# Sequence changes in a minibinder against an anti-sigma factor antagonist

Target, an anti-sigma factor antagonist from Acidobacteriota: MLEIQTRRVEPDIVVLEIAGKITLGRESKELEWATENLVREQQKKIIFDLTGVTRIDSTGVGIIVMSAAQVKNSGGELRVAGAMGHVEQVLRLSSVDKLVALHPSATAAATGF

Starting binder: GLESLIEALREFRERLGSDFKKLKRRADKYIEVLRELIEEVKGASEEAQKNVENLFRAMMDYLKARKKEEEEENQ

Predicted starting complex, target first:
């Protein structure tokens, strides 16, 4: 099960607080749609806060990469925060950290944003 | 390998009809990202290259699932 809550920080930063599993099927589709909505709303500074994410598979990693590319294509930037343990390991082993900034927390990701 | 994945994605993209405009754009972006990751893992371990390969195979499956959903919605 996936839960997504939106929080605003600073004048123009949007934080998606993501909890649960980012896996093939409904979870990945919901995250993709949430990102599409933010881009449609012209949000330029987006943070995926993964602190509450307990499991991610290759589809979930792919959605994160595609979301970052979609935001970049619209003139914005997506940062990832709070990826720990298995989630952080999967992102780094897939070289996703070469395309998407990884930060230890949403507060760290927002600094200098 | 990774080059065969690029070819498979390109073939998938080419076979999409005009009714799949959004999905075509996602496939094009996916191909672009794969090319970038291939350069980043060039000369890296076999494990790192395999991880990138698995990532894009999963995204191919995701794109196929989204195509099937869109076909069902249009019927």

All structures and binding effects described here were predicted by computation, not measured experimentally.

## 1. R26->K + K29->T + Y30->F

In binder helix 2, R26 formed salt bridges with target E32 and E36, while K29 and Y30 lay against target M66. Predicted affinity rose sharply, and this mutant became the parent sequence. K26 kept the bridges and reached M66, F30 stayed on M66, and T29 only grazed the target. Less polar surroundings may suit the methionine, although no single change could be credited.

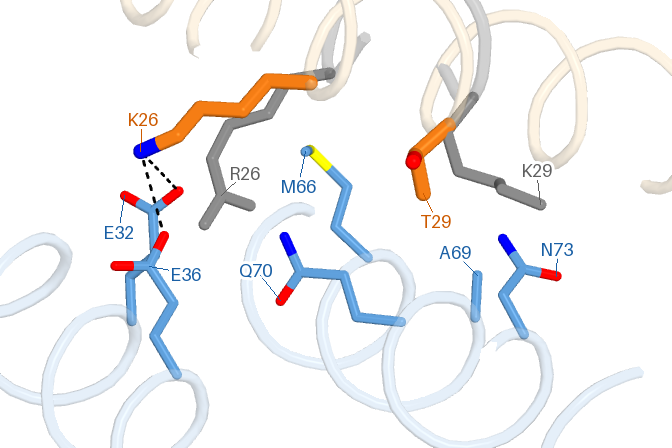
R26->K and K29->T near target E32, E36 and M66, with old side chains gray, new ones orange and target residues blue. Dashes in these pictures mark polar contacts in a single prediction; only those that persist from model to model count as bonds in the text.

## 2. E40->A + E47->D + R66->K

Binder E40 rested on target K98, E47 brushed target L93, and R66 touched target K29 and paired with target E32. Predicted binding was essentially unchanged, so the parent sequence stayed. A40 and D47 made similar contacts, and K66 left K29 but kept the salt bridge, suggesting that either positive side chain served.

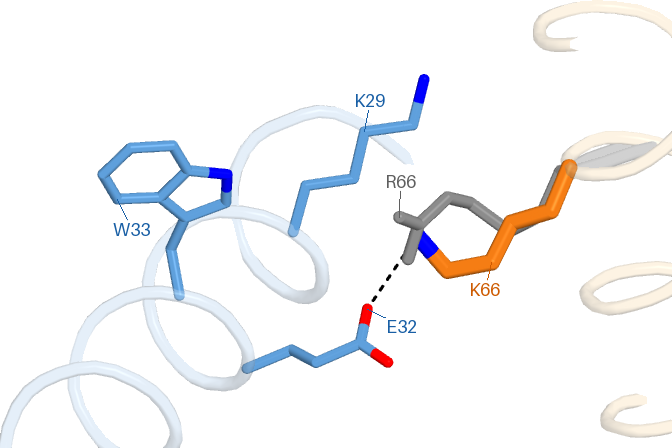
R66->K beside target K29, E32 and W33.

## 3. E47->D + L55->Y + E69->R

In helix 3, E47 skimmed target L93, L55 contacted target V61, and E69 formed a salt bridge with target K29. The mutant ranked far lower and was discarded. D47 lost contact, Y55 spread across target S58, V61, G62 and S94, and R69 placed a positive charge near K29. Repulsion or crowding seemed likelier causes than D47, which mutant 2 had tolerated.

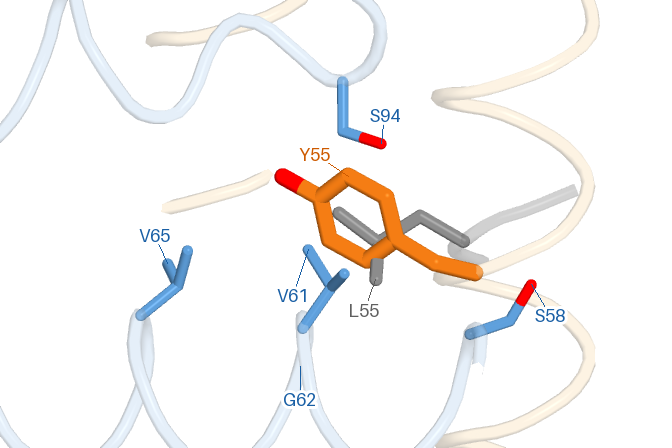
L55->Y among target S58, V61, G62, V65 and S94.

## 4. E36->Q

Binder E36, in helix 2, leaned on target L99. The mutant scored level with the parent sequence and was not adopted. Q36 preserved the contact, which apparently did not require a charge.

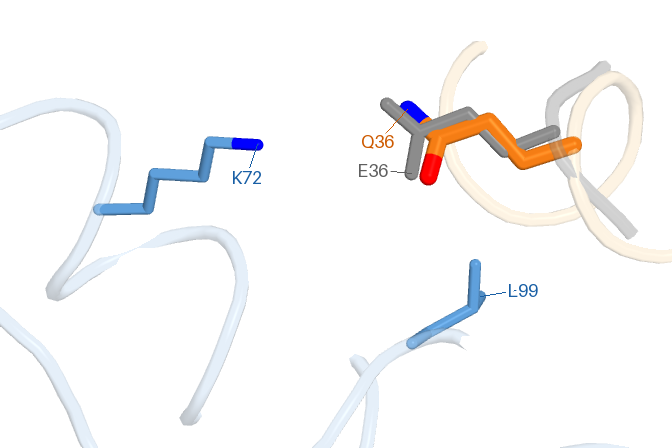
E36->Q with target K72 and L99.

## 5. E32->V

Binder E32 hydrogen-bonded to target N73 from helix 2. Predicted affinity held steady, and the change was not kept. V32 made no lasting contact, so the bond probably contributed little, as is common when water competes for polar groups.

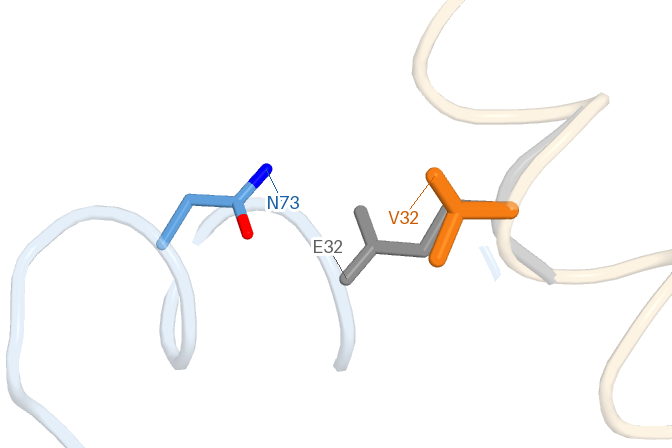
E32->V near target N73.

## 6. E40->L

E40 of binder helix 2 lay against target K98. Predicted binding remained about the same, leaving the parent sequence in place. L40 touched both K98 and L99 of the target, but the added hydrophobic contact brought no evident benefit.

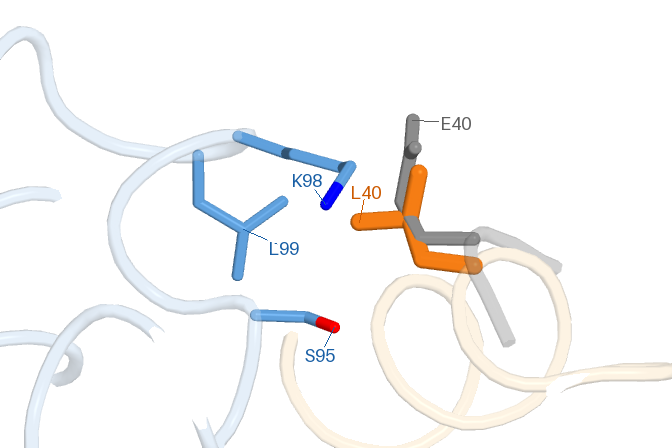
E40->L beside target S95, K98 and L99.

## 7. Y62->S

Y62, in helix 3, contacted target K29, E32, T59 and I63 and hydrogen-bonded to that E32. Predicted affinity fell steeply, and tyrosine was retained. S62 had no persistent target contact. Serine was presumably too short to replace either the ring's packing or the hydroxyl's bond.

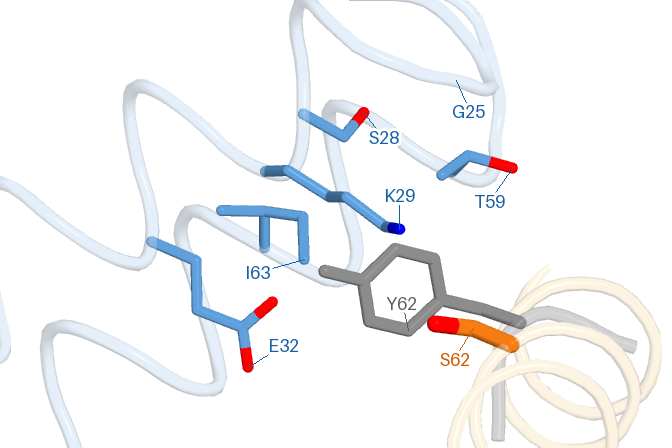
Y62->S amid target K29, E32, T59 and I63.

## 8. E32->A + L37->M + E40->I

Along binder helix 2, E32 bonded to target N73, L37 touched target S95 and L99, and E40 met target K98. The mutant ranked alongside the parent sequence and was set aside. A32 lost its bond, M37 preserved the leucine's contacts, and I40 added L99. This edge appeared to accept various nonpolar side chains.

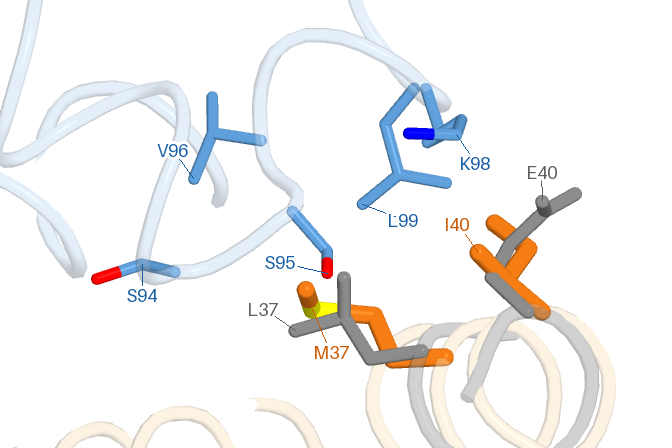
L37->M and E40->I near target S95, K98 and L99.

## 9. E36->W

Binder E36 sat against target L99. Predicted affinity decreased, and the change was rejected. W36 reached target K98 as well as L99, while binder E32 lost its bond to target N73. Since that bond had seemed dispensable, an awkward fit of the bulky ring was the more plausible cause.

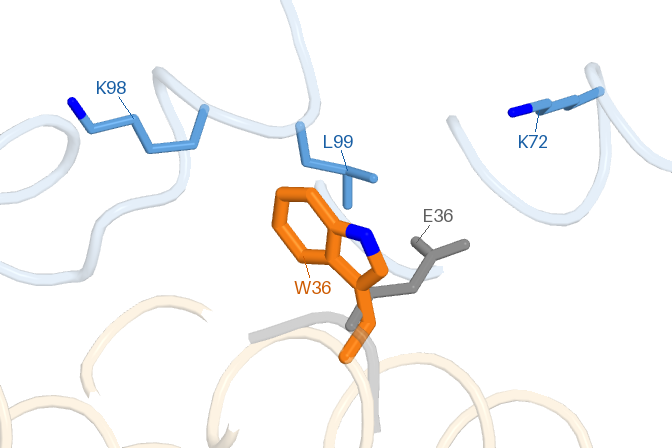
E36->W with target K72, K98 and L99.

## 10. E40->Q + L55->K + A58->N

Binder E40, L55 and A58 touched target K98, V61 and S58, respectively. The mutant scored below the parent sequence and was dropped. The binder shifted, and Q40 scarcely reached K98. K55 contacted target V65 and bonded to the S94 and S95 backbone, while N58 bonded to target S58 and S94. These bonds may not have repaid the cost of burying polar groups.

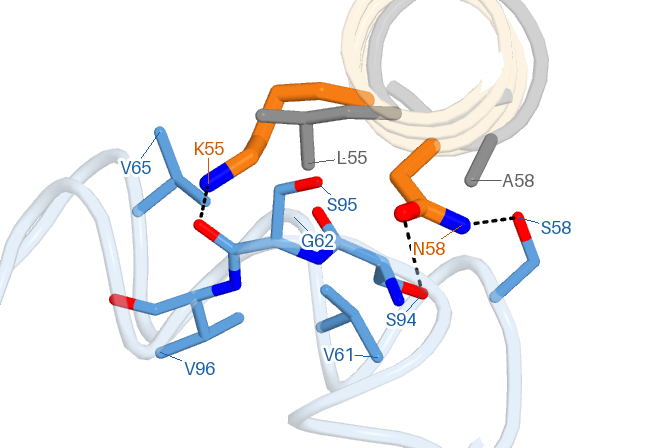
L55->K and A58->N near target S58, V61, S94 and S95, with the old binder superimposed on the new pose.

## 11. S18->P + K22->Q + A27->V

Binder S18, in a loop, and A27, in helix 2, had no stable target contacts, while K22 only grazed target E36. Predicted binding improved, making this the new parent sequence. None of the new residues held a target contact, so the interface offered no clear explanation. Proline may have stiffened the loop, but it was not tested alone.

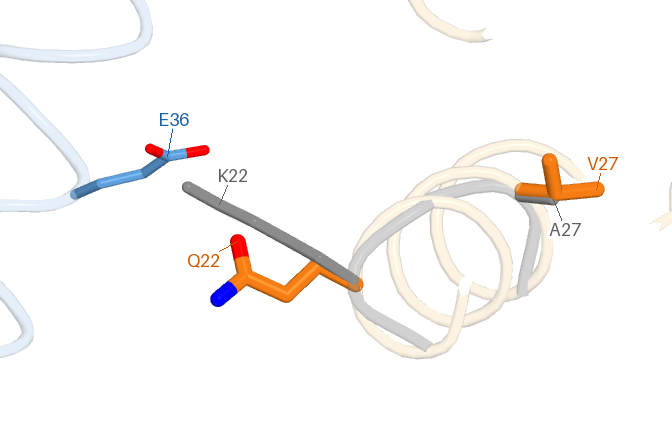
K22->Q and A27->V, shown with target E36.

## 12. L55->A + M59->Q + Y62->R

In helix 3, L55 covered target V61 and G62, and M59 also met G62. Binder Y62 contacted target S28, K29, T59 and I63 and bonded to target E32. The mutant ranked much lower and was not pursued. It could not be placed reliably on the target, leaving its contacts unknown. Removing so much hydrophobic surface together probably undermined the interface.

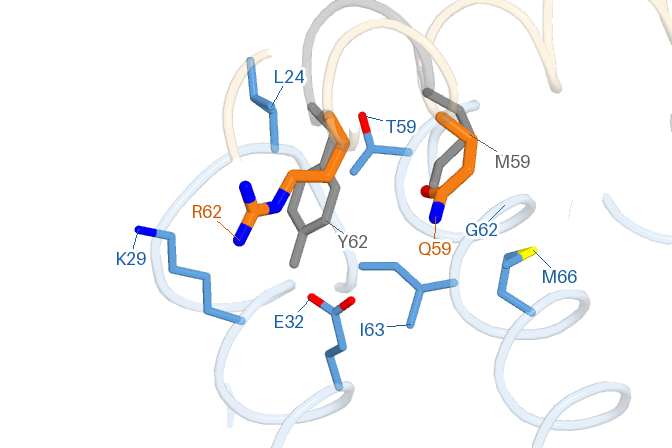
Y62->R and M59->Q near target E32, T59, G62 and I63.

## 13. K26->L + N51->Y + Y62->W

Binder K26 paired with target E32 and E36, N51 bonded to the target L93 backbone, and Y62 occupied its site by target E32 and I63. Predicted binding was greatly reduced, so the parent sequence stood. No dependable binding position emerged. Each change removed a group that had made a polar bond, and any could have contributed.

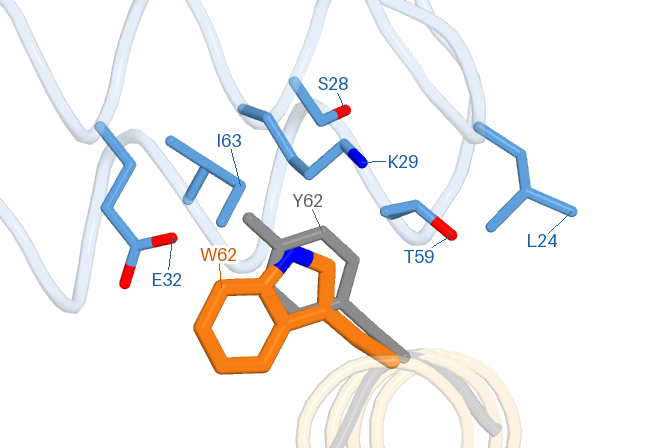
Y62->W near target E32, T59 and I63, with the mutant overlaid on the earlier design's pose.

## 14. R57->F

R57, in binder helix 3, made no sustained contact with the target. Predicted affinity increased markedly, and the mutant became the parent sequence. F57 did not engage the target either, but the binder moved. Its K26 gained target M66 and F30 gained target G62 and V65, while V33 left V65 and binder E36 left L99. Phenylalanine may have acted indirectly, through the packing of the binder's own helices.

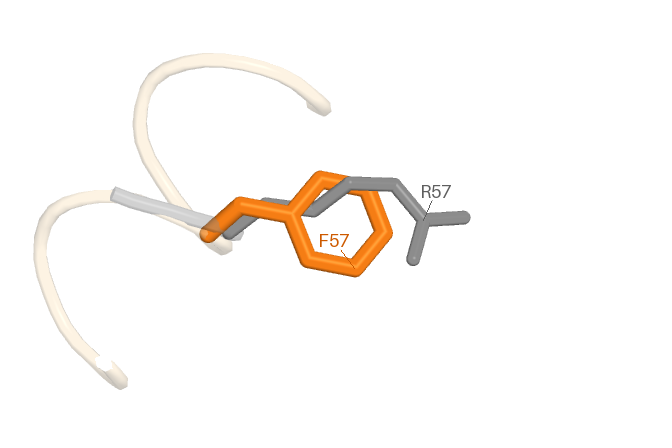
R57->F, with the old binder superimposed on the new pose and no target residue close enough to draw.

## 15. V33->I + E36->M + E69->D

Binder V33 now touched target L99, E36 paired with target K72, and E69 lay along target K29 in a salt bridge. The mutant scored far below the parent sequence and was abandoned. I33 contacted target V65 and M66 instead, and M36 traded its bridge for L99. D69 kept its bridge without the packing, and binder E73 lost its own bridge to K29. Weaker pairing with both lysines may have contributed.

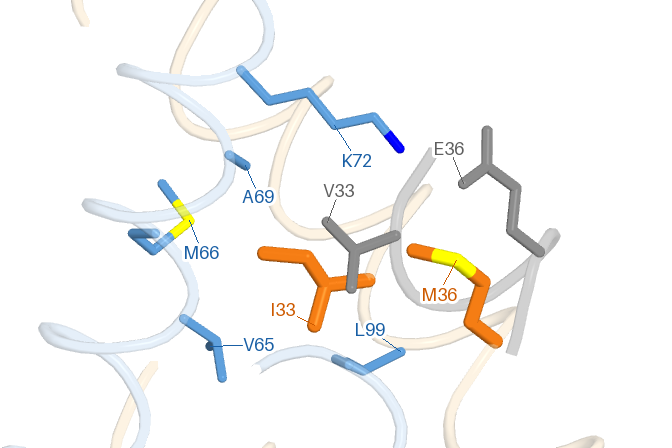
V33->I and E36->M near target V65, M66, K72 and L99.

## 16. E32->S + L37->E + E69->D

Binder E32 was barely within reach of target N73, L37 rested on target K98, and E69 paired with target K29. Predicted affinity fell, and the changes were not retained. S32 bonded to N73, E37 only brushed target K72, K98 and L99, and D69 again kept just the bridge. Binder V33 and V41 also lost their contacts with L99 and K98, suggesting that looser packing outweighed the new bond.

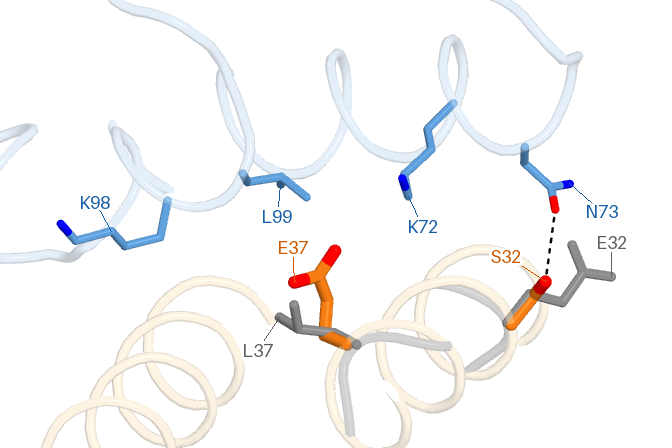
L37->E and E32->S near target K72, N73, K98 and L99, with the old binder overlaid on the new pose.

## 17. Y62->H

Binder Y62 bonded to target E32 and contacted target G62, I63 and M66. Predicted binding was reduced, and tyrosine stayed. H62 kept the hydrogen bond but packed only against I63. The binder shifted, undoing the K26 and F30 contacts gained in mutant 14. The bond alone was apparently insufficient without tyrosine's broader ring.

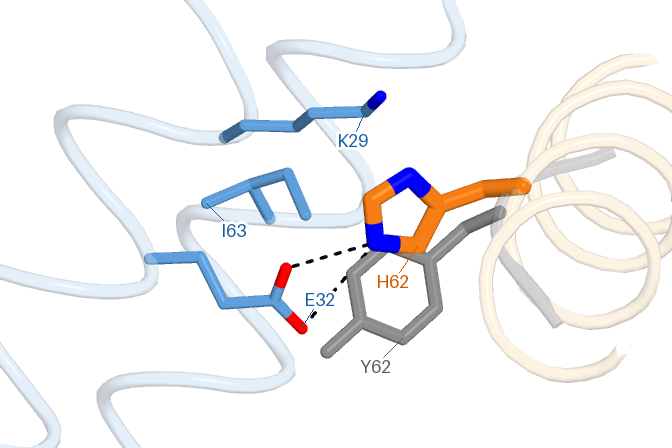
Y62->H beside target K29, E32 and I63, with the old binder superimposed on the new pose.

## Final design and target preferences

Mutant 14 was the best overall and ranked far higher than the starting binder, with a confidently predicted interface. It carried S18->P + K22->Q + R26->K + A27->V + K29->T + Y30->F + R57->F.

Final binder: GLESLIEALREFRERLGPDFKQLKRKVDTFIEVLRELIEEVKGASEEAQKNVENLFFAMMDYLKARKKEEEEENQ

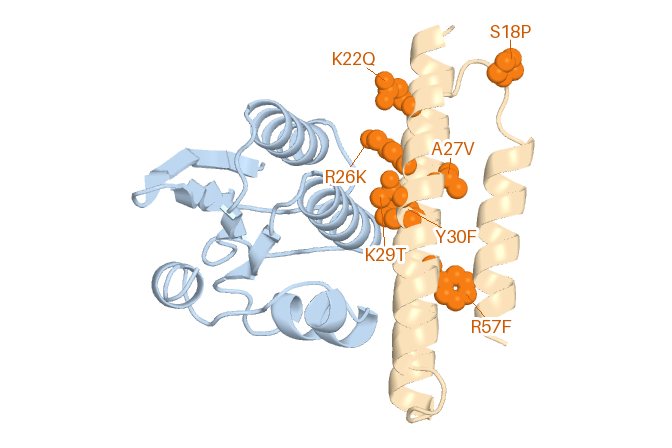
The final complex, with the target pale blue, the binder pale orange and side chains differing from the start as orange spheres.

The predictions favored tyrosine at binder position 62, where it both packed near target I63 and bonded to target E32. The best design covered target G62, V65 and M66 with aromatic F30, flanked by T29, and set small A58 against target S58 and V61. Complementary charges surrounded this center: positive side chains at binder positions 26 and 66 faced target E32, while glutamates at 69 and 73 faced target K29. Binder N51 bonded to the target backbone, and nonpolar V33, L37 and V41 met target K98 and L99.

Binder positions 32 and 40 tolerated several replacements without predicted gain. Residues outside the interface also mattered, most clearly F57. The predictions disfavored smaller residues at 62 and tryptophan at 36. Replacing L55, shortening or reversing the charge of E69, and making position 37 acidic also accompanied lower predicted affinity, although only alongside other changes.